# Tuning a nanobody against ThiS, mutation by mutation

A lone arginine sits on a strand of ThiS, a bacterial thiamine biosynthesis protein. It is the only positively charged residue at the site considered here, among valines, isoleucines and acidic side chains. The binder is a 122-residue nanobody.

Target sequence: MAKKVKVRILGSNVVREVTLEEAREILEDTYNDPVGGFIADARTGEVITQLNPDVEEIVVIEQMIGGG

Starting nanobody: QVQLQESGGGLVQAGGSLRLSCAKSGRRATLFVMGWFRQAPGKEREFVAAIDWTDESTNYADSVKGRFTILRDKGMNTAYLQMNSLEPEDTAVYYCAAGRELSTDPSGYKFWGQGTQVTVSS

This is the structural model for those sequences.
């Protein structure tokens, strides 16, 4: 049974559903990006660095809190 | 910084096939769509095909439906354009593009490759 995670891009209307494995890849790519970025659990608002199976929706925050 | 690199262009006889590749590097988490445009000498750049990584949604120009197939690898960073039954009118520079949503308009894409030449001889 493939678990789906909603991925939302902060500041845009873009929302997509992906598998848990794909969401983990998005998280890893975001934190590995030299420009910066981070991922938050949409339900709790907490910044996360790993996806546990309970997470249903994440927000991708690009170019960081202090960035333009 | 996002960079796109096309490969796979070349000279092919009419009726032949080519596969173009486009590799995306840099920030890739939010570029869900990769697409292909082409521009022949003296003509405007036109949409060819695009794919959304997240749901496999695709869109094709009418002129290539049934002959071209856009594909992705299982990662989120490479797209391919399989071009079959090539005709001389397919001769153009093919550009890879990346964006957040499917669009047939070049303005909907934020990042572009430098292009790869496809020449179809009769």
């Amino acid at each position: 049974m493939a678990k789906k995670v909603k991925v939302r891009i902060l500041g845009s209307n873009v929302v997509r559903e992906v598998t848990l494995e794909e969401a983990r890849e998005i998280l890893e790519d975001t934190y590995n990006d030299p420009v910066g970025g981070f991922i938050a659990d949409a339900r709790t608002g907490e910044v996360i660095t790993q996806l546990n199976p309970d997470v249903e929706e994440i927000v991708v925050i690009e170019q960081m809190i202090g960035g333009g | 910084q996002v960079q796109l690199q096309e490969s796979g262009g070349g000279l092919v006889q009419a009726g032949g096939s080519l596969r173009l590749s486009c590799a995306k590097s840099g920030r890739r988490a939010t570029l869900f769509v990769m697409g292909w445009f082409r521009q022949a000498p003296g003509k405007e750049r036109e949409f060819v095909a695009a794919i959304d990584w997240t749901d496999e949604s695709t869109n094709y120009a009418d002129s290539v439906k049934g002959r071209f197939t856009i594909l992705r690898d299982k990662g989120m960073n490479t797209a391919y354009l399989q071009m079959n039954s090539l005709e001389p009118e397919d001769t153009a520079v093919y550009y890879c593009a990346a964006g957040r949503e499917l669009s047939t308009d070049p303005s909907g894409y934020k990042f572009w490759g430098q292009g790869t030449q496809v020449t179809v001889s009769s």

All structures and binding outcomes here are computed, not measured. Residues are numbered sequentially along each chain rather than by an antibody scheme. Each design is compared with the reference, the best design so far. At first this is the starting nanobody, which has no reliably predicted position on the target.

## Phe32→Asn

Phe32 lies in CDR1, the nanobody's first binding loop, and has no contacts that can yet be assigned. What is the expected effect of replacing it with asparagine?

Result: Binding is expected to diminish, so Phe32 stays. This design also lacks a dependable placement, leaving no contacts to explain the decline.

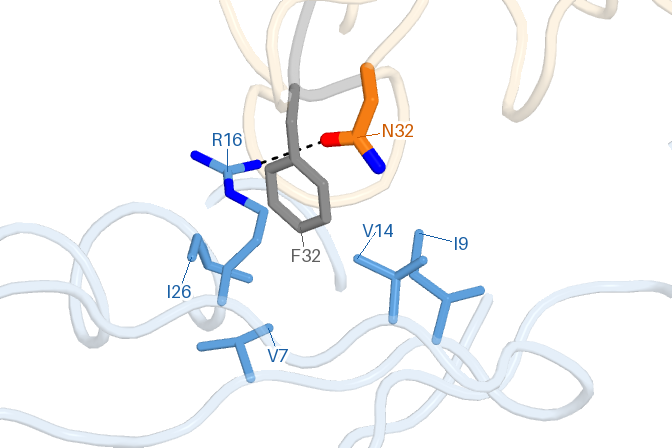
Phe32→Asn near the target's Val7, Ile9, Val14, Arg16 and Ile26, with the old side chain gray, the new one orange and target residues blue. The close-ups each come from a single predicted structure, whose polar contacts are dashed; some don't hold up in repeat predictions, and the text doesn't count them.

## Thr54→Trp

The contacts of Thr54, in CDR2, are likewise unknown. Should we expect tryptophan to boost binding?

Result: No, expect little change, and the reference stands. Trp54 does settle against the target's Arg16 and its helix residues Glu22, Glu25 and Ile26, but that alone brings no clear predicted gain.

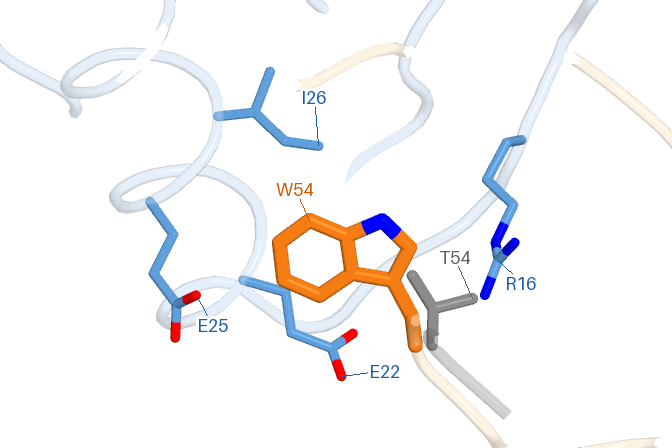
Thr54→Trp by the target's Arg16, Glu22, Glu25 and Ile26, with the old binder overlaid on the new pose.

## Ala29→Gly, Thr54→Trp and Arg100→His

These mutations fall in CDR1, CDR2 and CDR3 respectively, where the old residues have no assignable contacts. Is the combination neutral for binding?

Result: No, it is predicted to be beneficial, and all three mutations enter the reference. The backbone of Gly29 hydrogen-bonds to the target's Asp29, Trp54 rests on the target's Glu22, Glu25 and Ile26, and His100 meets its Ile9 and Val14. Contacts spread across the loops may steady the pose, but no single mutation can be credited.

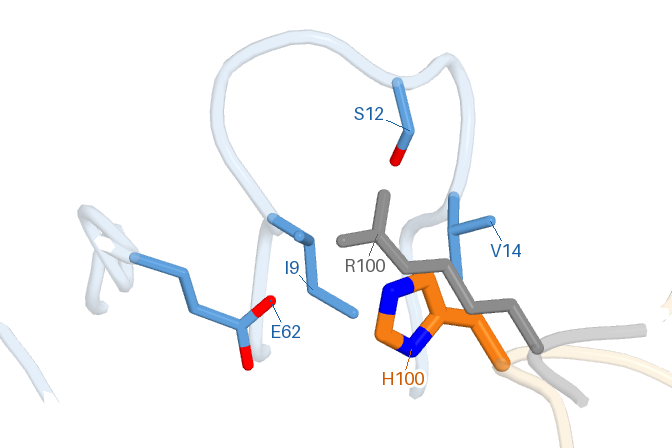
Arg100→His beside the target's Ile9, Ser12, Val14 and Glu62.

## Arg27→Gly

In CDR1, Arg27 lies against the target's Asp29 and forms a salt bridge with it. Is the binder weaker or stronger with glycine here?

Result: Weaker, by prediction, so Arg27 is kept. Gly27 only grazes the target's Asp33. Removing the side chain takes away both charge pairing and packing, which probably accounts for the decline.

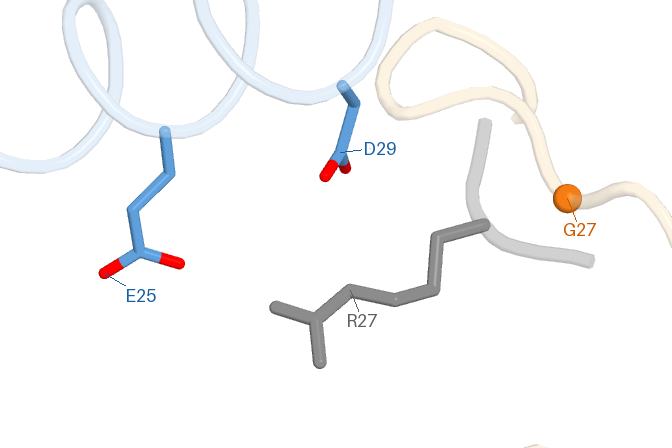
Arg27→Gly near the target's Glu25 and Asp29.

## Arg27→His

Histidine now replaces the same arginine, the partner of the target's Asp29. Is this design going to bind worse?

Result: Yes, the prediction is worse, and the reference is unchanged. His27 still touches the target's Asp29 but makes no salt bridge, and the binder's Phe32 loses contact with the target's Val7 and Ile9. Shorter and mostly uncharged, histidine seems a poor substitute beside a carboxylate.

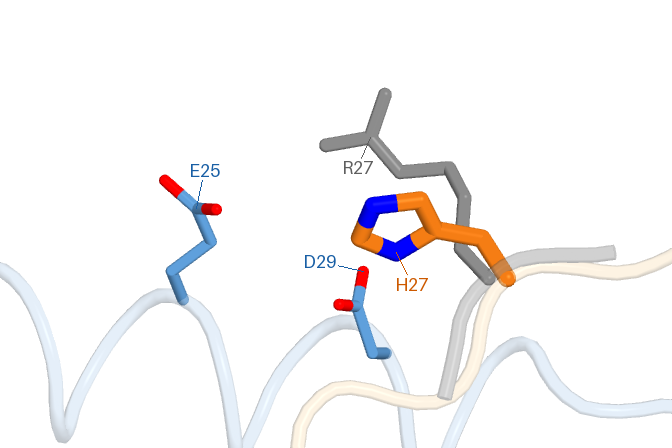
Arg27→His alongside the target's Glu25 and Asp29.

## Lys110→Leu

Lys110, in CDR3, makes no consistent contact with the target. Does leucine compromise binding relative to the reference?

Result: No, it is a predicted improvement, and Leu110 is carried forward. It nestles against the target's Met64 and makes a backbone-to-backbone hydrogen bond with its Gly67. A nonpolar side chain plausibly suits this stretch of the target's tail better than a charged one.

The binder's CDR1 adjusts too. Arg27 gains a salt bridge to the target's Glu25, and Thr30 meets the target's Glu62. Arg28 trades its salt bridge with that glutamate for a hydrogen bond to the backbone of the target's Gln63.

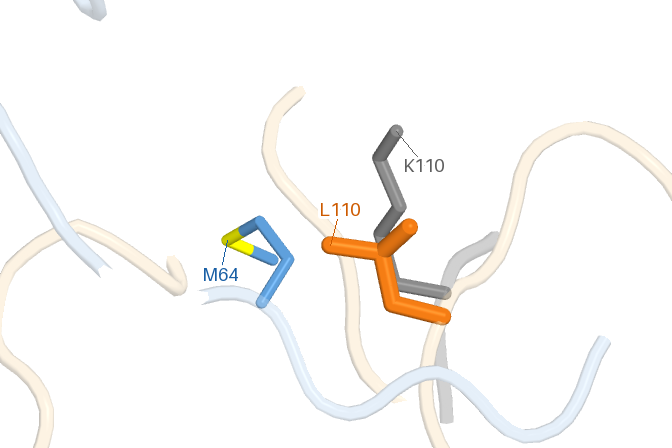
Lys110→Leu next to the target's Met64.

## Arg27→Tyr

The binder's Arg27 now pairs with the target's Glu25 as well as Asp29. What should tyrosine here do to binding?

Result: It is expected to diminish binding and is set aside. Tyr27 leans on the target's Asp29, but the salt bridges vanish, as do the links from binder Arg28 to target Gln63 and binder His100 to target Met64. Bulk apparently cannot replace charge.

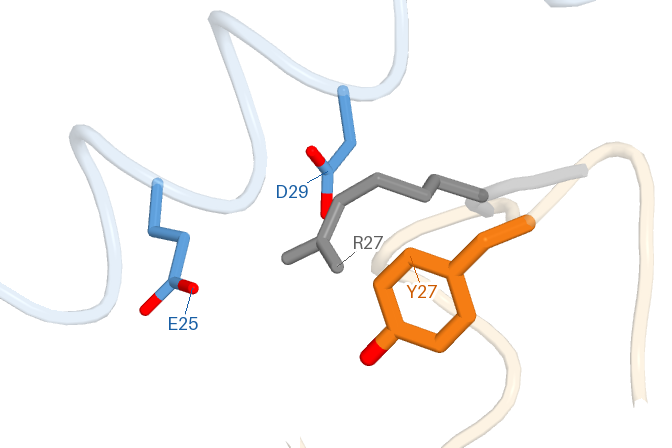
Arg27→Tyr by the target's Glu25 and Asp29.

## Arg27→His with Leu110 present

This mutation returns in a reference whose Arg27 bridges to the target's Glu25 and Asp29. Should we expect a boost this time?

Result: No, expect a decline, and Arg27 stays. His27 keeps only the packing against the target's Asp29, and the same links to its Gln63 and Met64 disappear. Every replacement tried here gives up a full positive charge, the likely common cause.

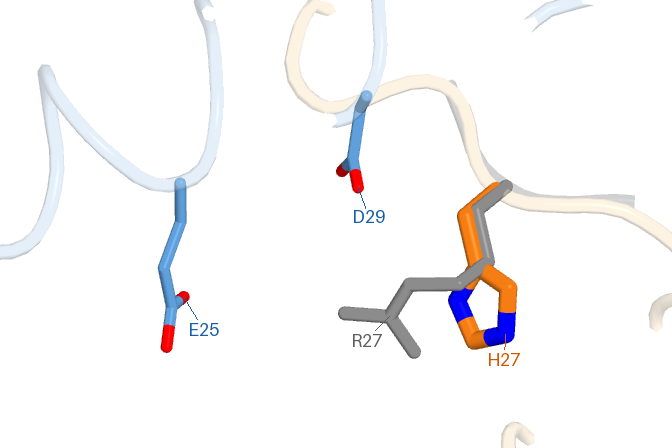
Arg27→His in the Leu110 background, with the target's Glu25 and Asp29.

## Asp52→Gln

Asp52, in CDR2, forms a salt bridge with the target's lone site arginine, Arg16. Is glutamine a neutral change?

Result: No, it is predicted to be detrimental, so Asp52 remains. Gln52 merely brushes the target's Arg16, presumably because an uncharged amide attracts it less. The binder's Arg27 also loses its salt bridges, and Arg28 its bond to the target's Gln63, suggesting that this charge pair helps position the whole nanobody.

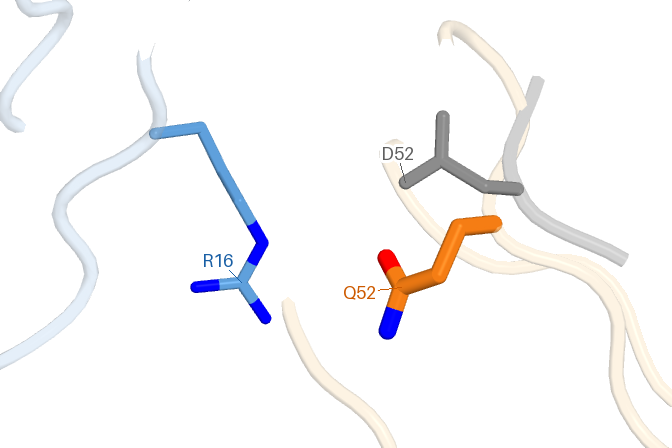
Asp52→Gln beside the target's Arg16.

## Arg28→Gln

In CDR1, Arg28 forms a salt bridge with the target's Asp33, lies along its Glu62 and hydrogen-bonds to its Gln63 backbone. Weaker or stronger with glutamine?

Result: Weaker in the model, and the reference holds. Gln28 manages only a hydrogen bond to the target's Glu62. The binder's Arg27 loses its salt bridges, and His100 its hydrogen bond to that glutamate. Polarity without charge seems insufficient among these acidic residues.

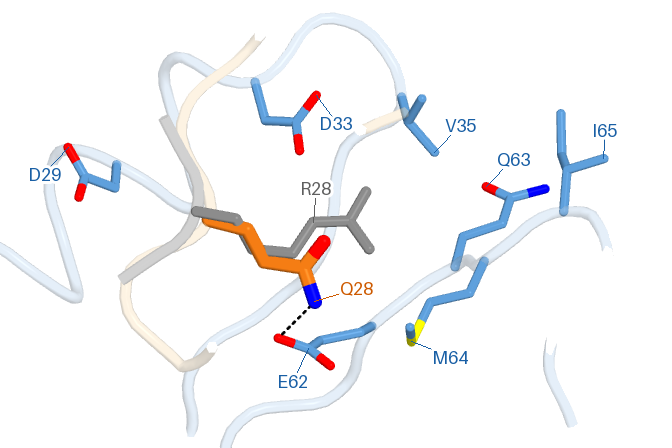
Arg28→Gln amid the target's Asp29, Asp33, Val35, Glu62, Gln63, Met64 and Ile65.

## Phe32→Tyr

The binder's Phe32 now covers the target's Val7, Ile9, Val14 and Arg16. Is a design with tyrosine going to bind worse?

Result: No, it is predicted to bind about equally, and Phe32 is retained. Tyr32 keeps these contacts except Val7, while the binder's Trp54 gains contact with the target's Arg16. Binder Arg28 lets go of target Gln63, and binder His100 and Leu110 leave target Met64. The shared aromatic ring probably preserves the important packing.

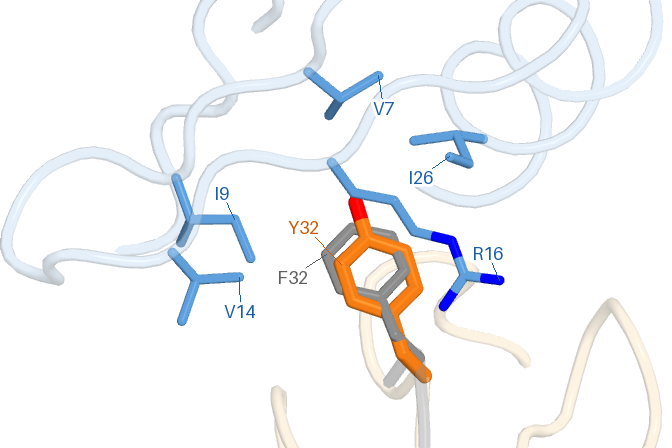
Phe32→Tyr against the target's Val7, Ile9, Val14, Arg16 and Ile26.

## Arg28→Lys

The binder's Arg28 still reaches the target's Asp33, Glu62 and Gln63 backbone. Does lysine compromise binding?

Result: No, the model favors it, and Lys28 joins the reference. It forms salt bridges with the target's Asp33 and Glu62, perhaps because its compact charged tip fits well between them. The gain comes even though the Gln63 bond is gone and the binder's His100 and Leu110 lose contact with the target's Met64.

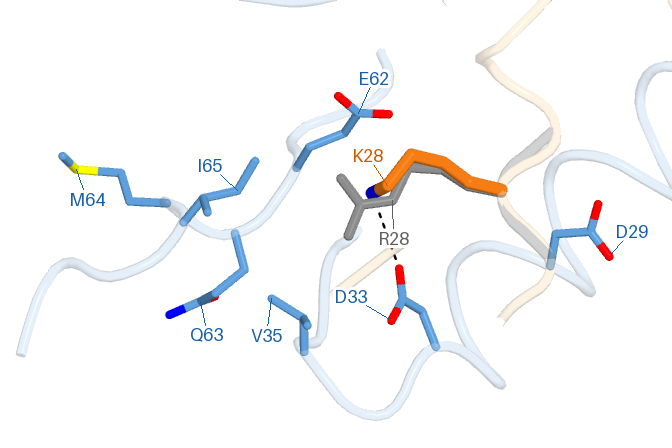
Arg28→Lys among the target's Asp29, Asp33, Val35, Glu62, Gln63, Met64 and Ile65.

## Lys28→Glu

Glutamate reverses the charge of Lys28, which pairs with the target's Asp33 and Glu62. What effect should we expect?

Result: Binding is expected to diminish sharply, so Lys28 stays. The nanobody can no longer be placed reliably, and repulsion between carboxylates is the likely cause. The series is consistent with this: positive residues fare best, neutral glutamine worse, and glutamate far worse.

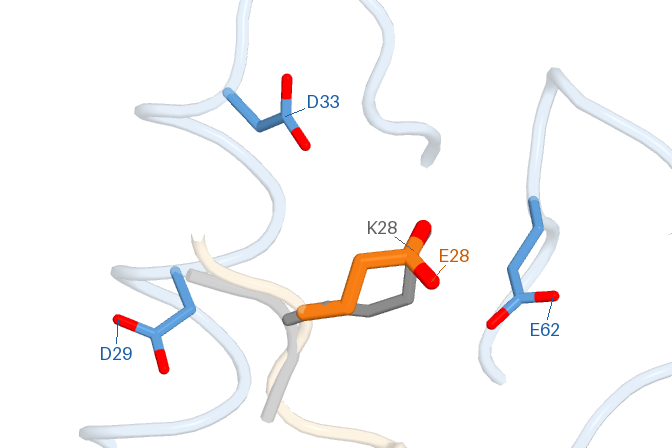
Lys28→Glu near the target's Asp29, Asp33 and Glu62.

## Phe111→Leu

Phe111, in CDR3, has no lasting contact with the target. Should we expect leucine to boost binding?

Result: Yes, a boost is predicted, and Leu111 enters the reference. It packs against Ile65 in the target's tail. A smaller, more flexible hydrophobic side chain may find a fit there that the rigid ring does not.

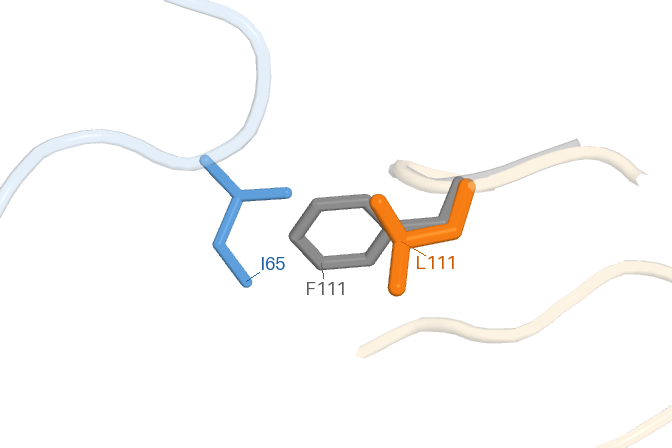
Phe111→Leu next to the target's Ile65.

## Trp54→Arg

The binder's Trp54 spreads over the target's Val18, Glu22, Glu25 and Ile26. Is arginine a neutral change?

Result: No, it is predicted to be highly detrimental, and Trp54 is kept. No trustworthy pose remains. Despite the nearby glutamates, this spot seems to favor a broad ring over valine and isoleucine, and a positive charge may also be repelled by the target's Arg16. Tryptophan gives no clear gain alone in the starting nanobody, yet arginine cannot stand in for it here.

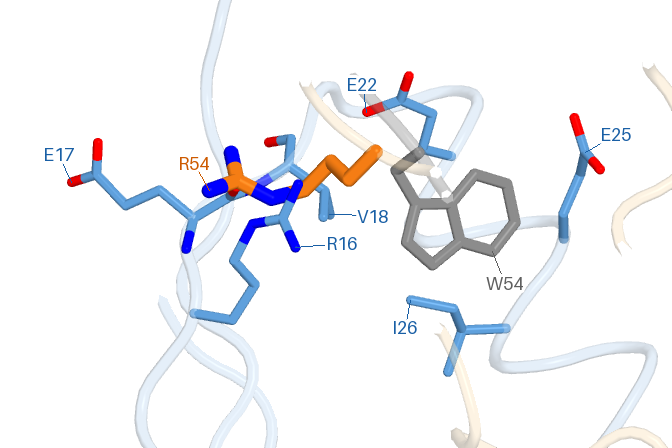
Trp54→Arg, with the variant overlaid on the earlier design's pose, by the target's Arg16, Glu17, Val18, Glu22, Glu25 and Ile26.

## Phe32→Val

The binder's Phe32 still sits on the target's Val7, Ile9, Val14 and Arg16. Weaker or stronger with valine?

Result: Much weaker, the model predicts, so Phe32 stays. The design has no dependable pose. Valine is hydrophobic but probably too short to span this patch. With tyrosine tolerated and asparagine unfavorable, the position appears to need a large aromatic ring.

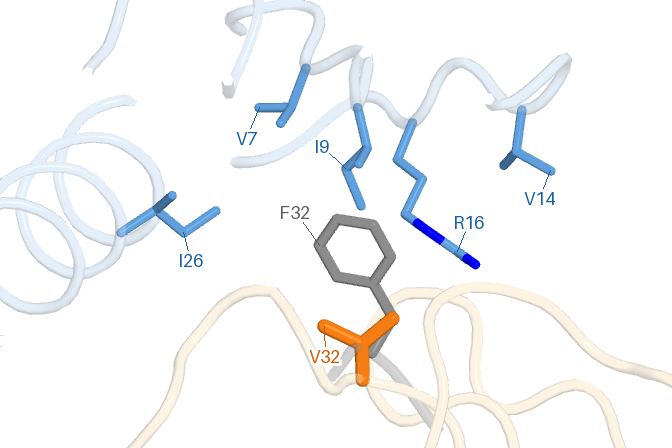
Phe32→Val near the target's Val7, Ile9, Val14, Arg16 and Ile26.

## The best design

The best design carries Arg28→Lys, Ala29→Gly, Thr54→Trp, Arg100→His, Lys110→Leu and Phe111→Leu. It is predicted to bind far better than the starting nanobody, with a confidently modelled interface.

Final sequence: QVQLQESGGGLVQAGGSLRLSCAKSGRKGTLFVMGWFRQAPGKEREFVAAIDWWDESTNYADSVKGRFTILRDKGMNTAYLQMNSLEPEDTAVYYCAAGHELSTDPSGYLLWGQGTQVTVSS

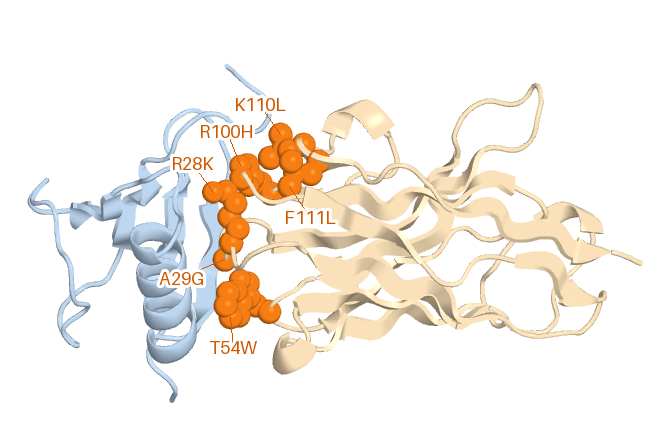
The whole final complex, with the target pale blue, the binder pale orange and side chains that differ from the start as orange spheres.

## What ThiS wants from a binder

The predictions favor aromatic rings over the target's hydrophobic patches: phenylalanine or tyrosine at binder position 32 by the target's Ile9 and Val14, and tryptophan at 54 across its Val18 and helix. They also favor leucines at binder positions 110 and 111, both finally resting on the target's Ile65.

Around this packing, they favor complementary charges. The binder's Lys28 pairs with the target's Asp33 and Glu62, and its Asp52 with the target's Arg16. Arginine is preferred at binder position 27, although in the final model it simply packs against the target's Asp29.

Other contacts are not tested individually. The binder's Asp55 also pairs with the target's Arg16, and framework Lys74 with the target's Glu25. Binder Gly29 hydrogen-bonds to target Asp29, binder Thr30 meets target Ile9, Val60 and Glu62, and binder His100 and Glu101 cover target Val14.

The predictions argue against removing the charge at binder positions 27, 28 or 52, and most strongly against glutamate at 28, arginine at 54 or a small side chain such as valine at 32.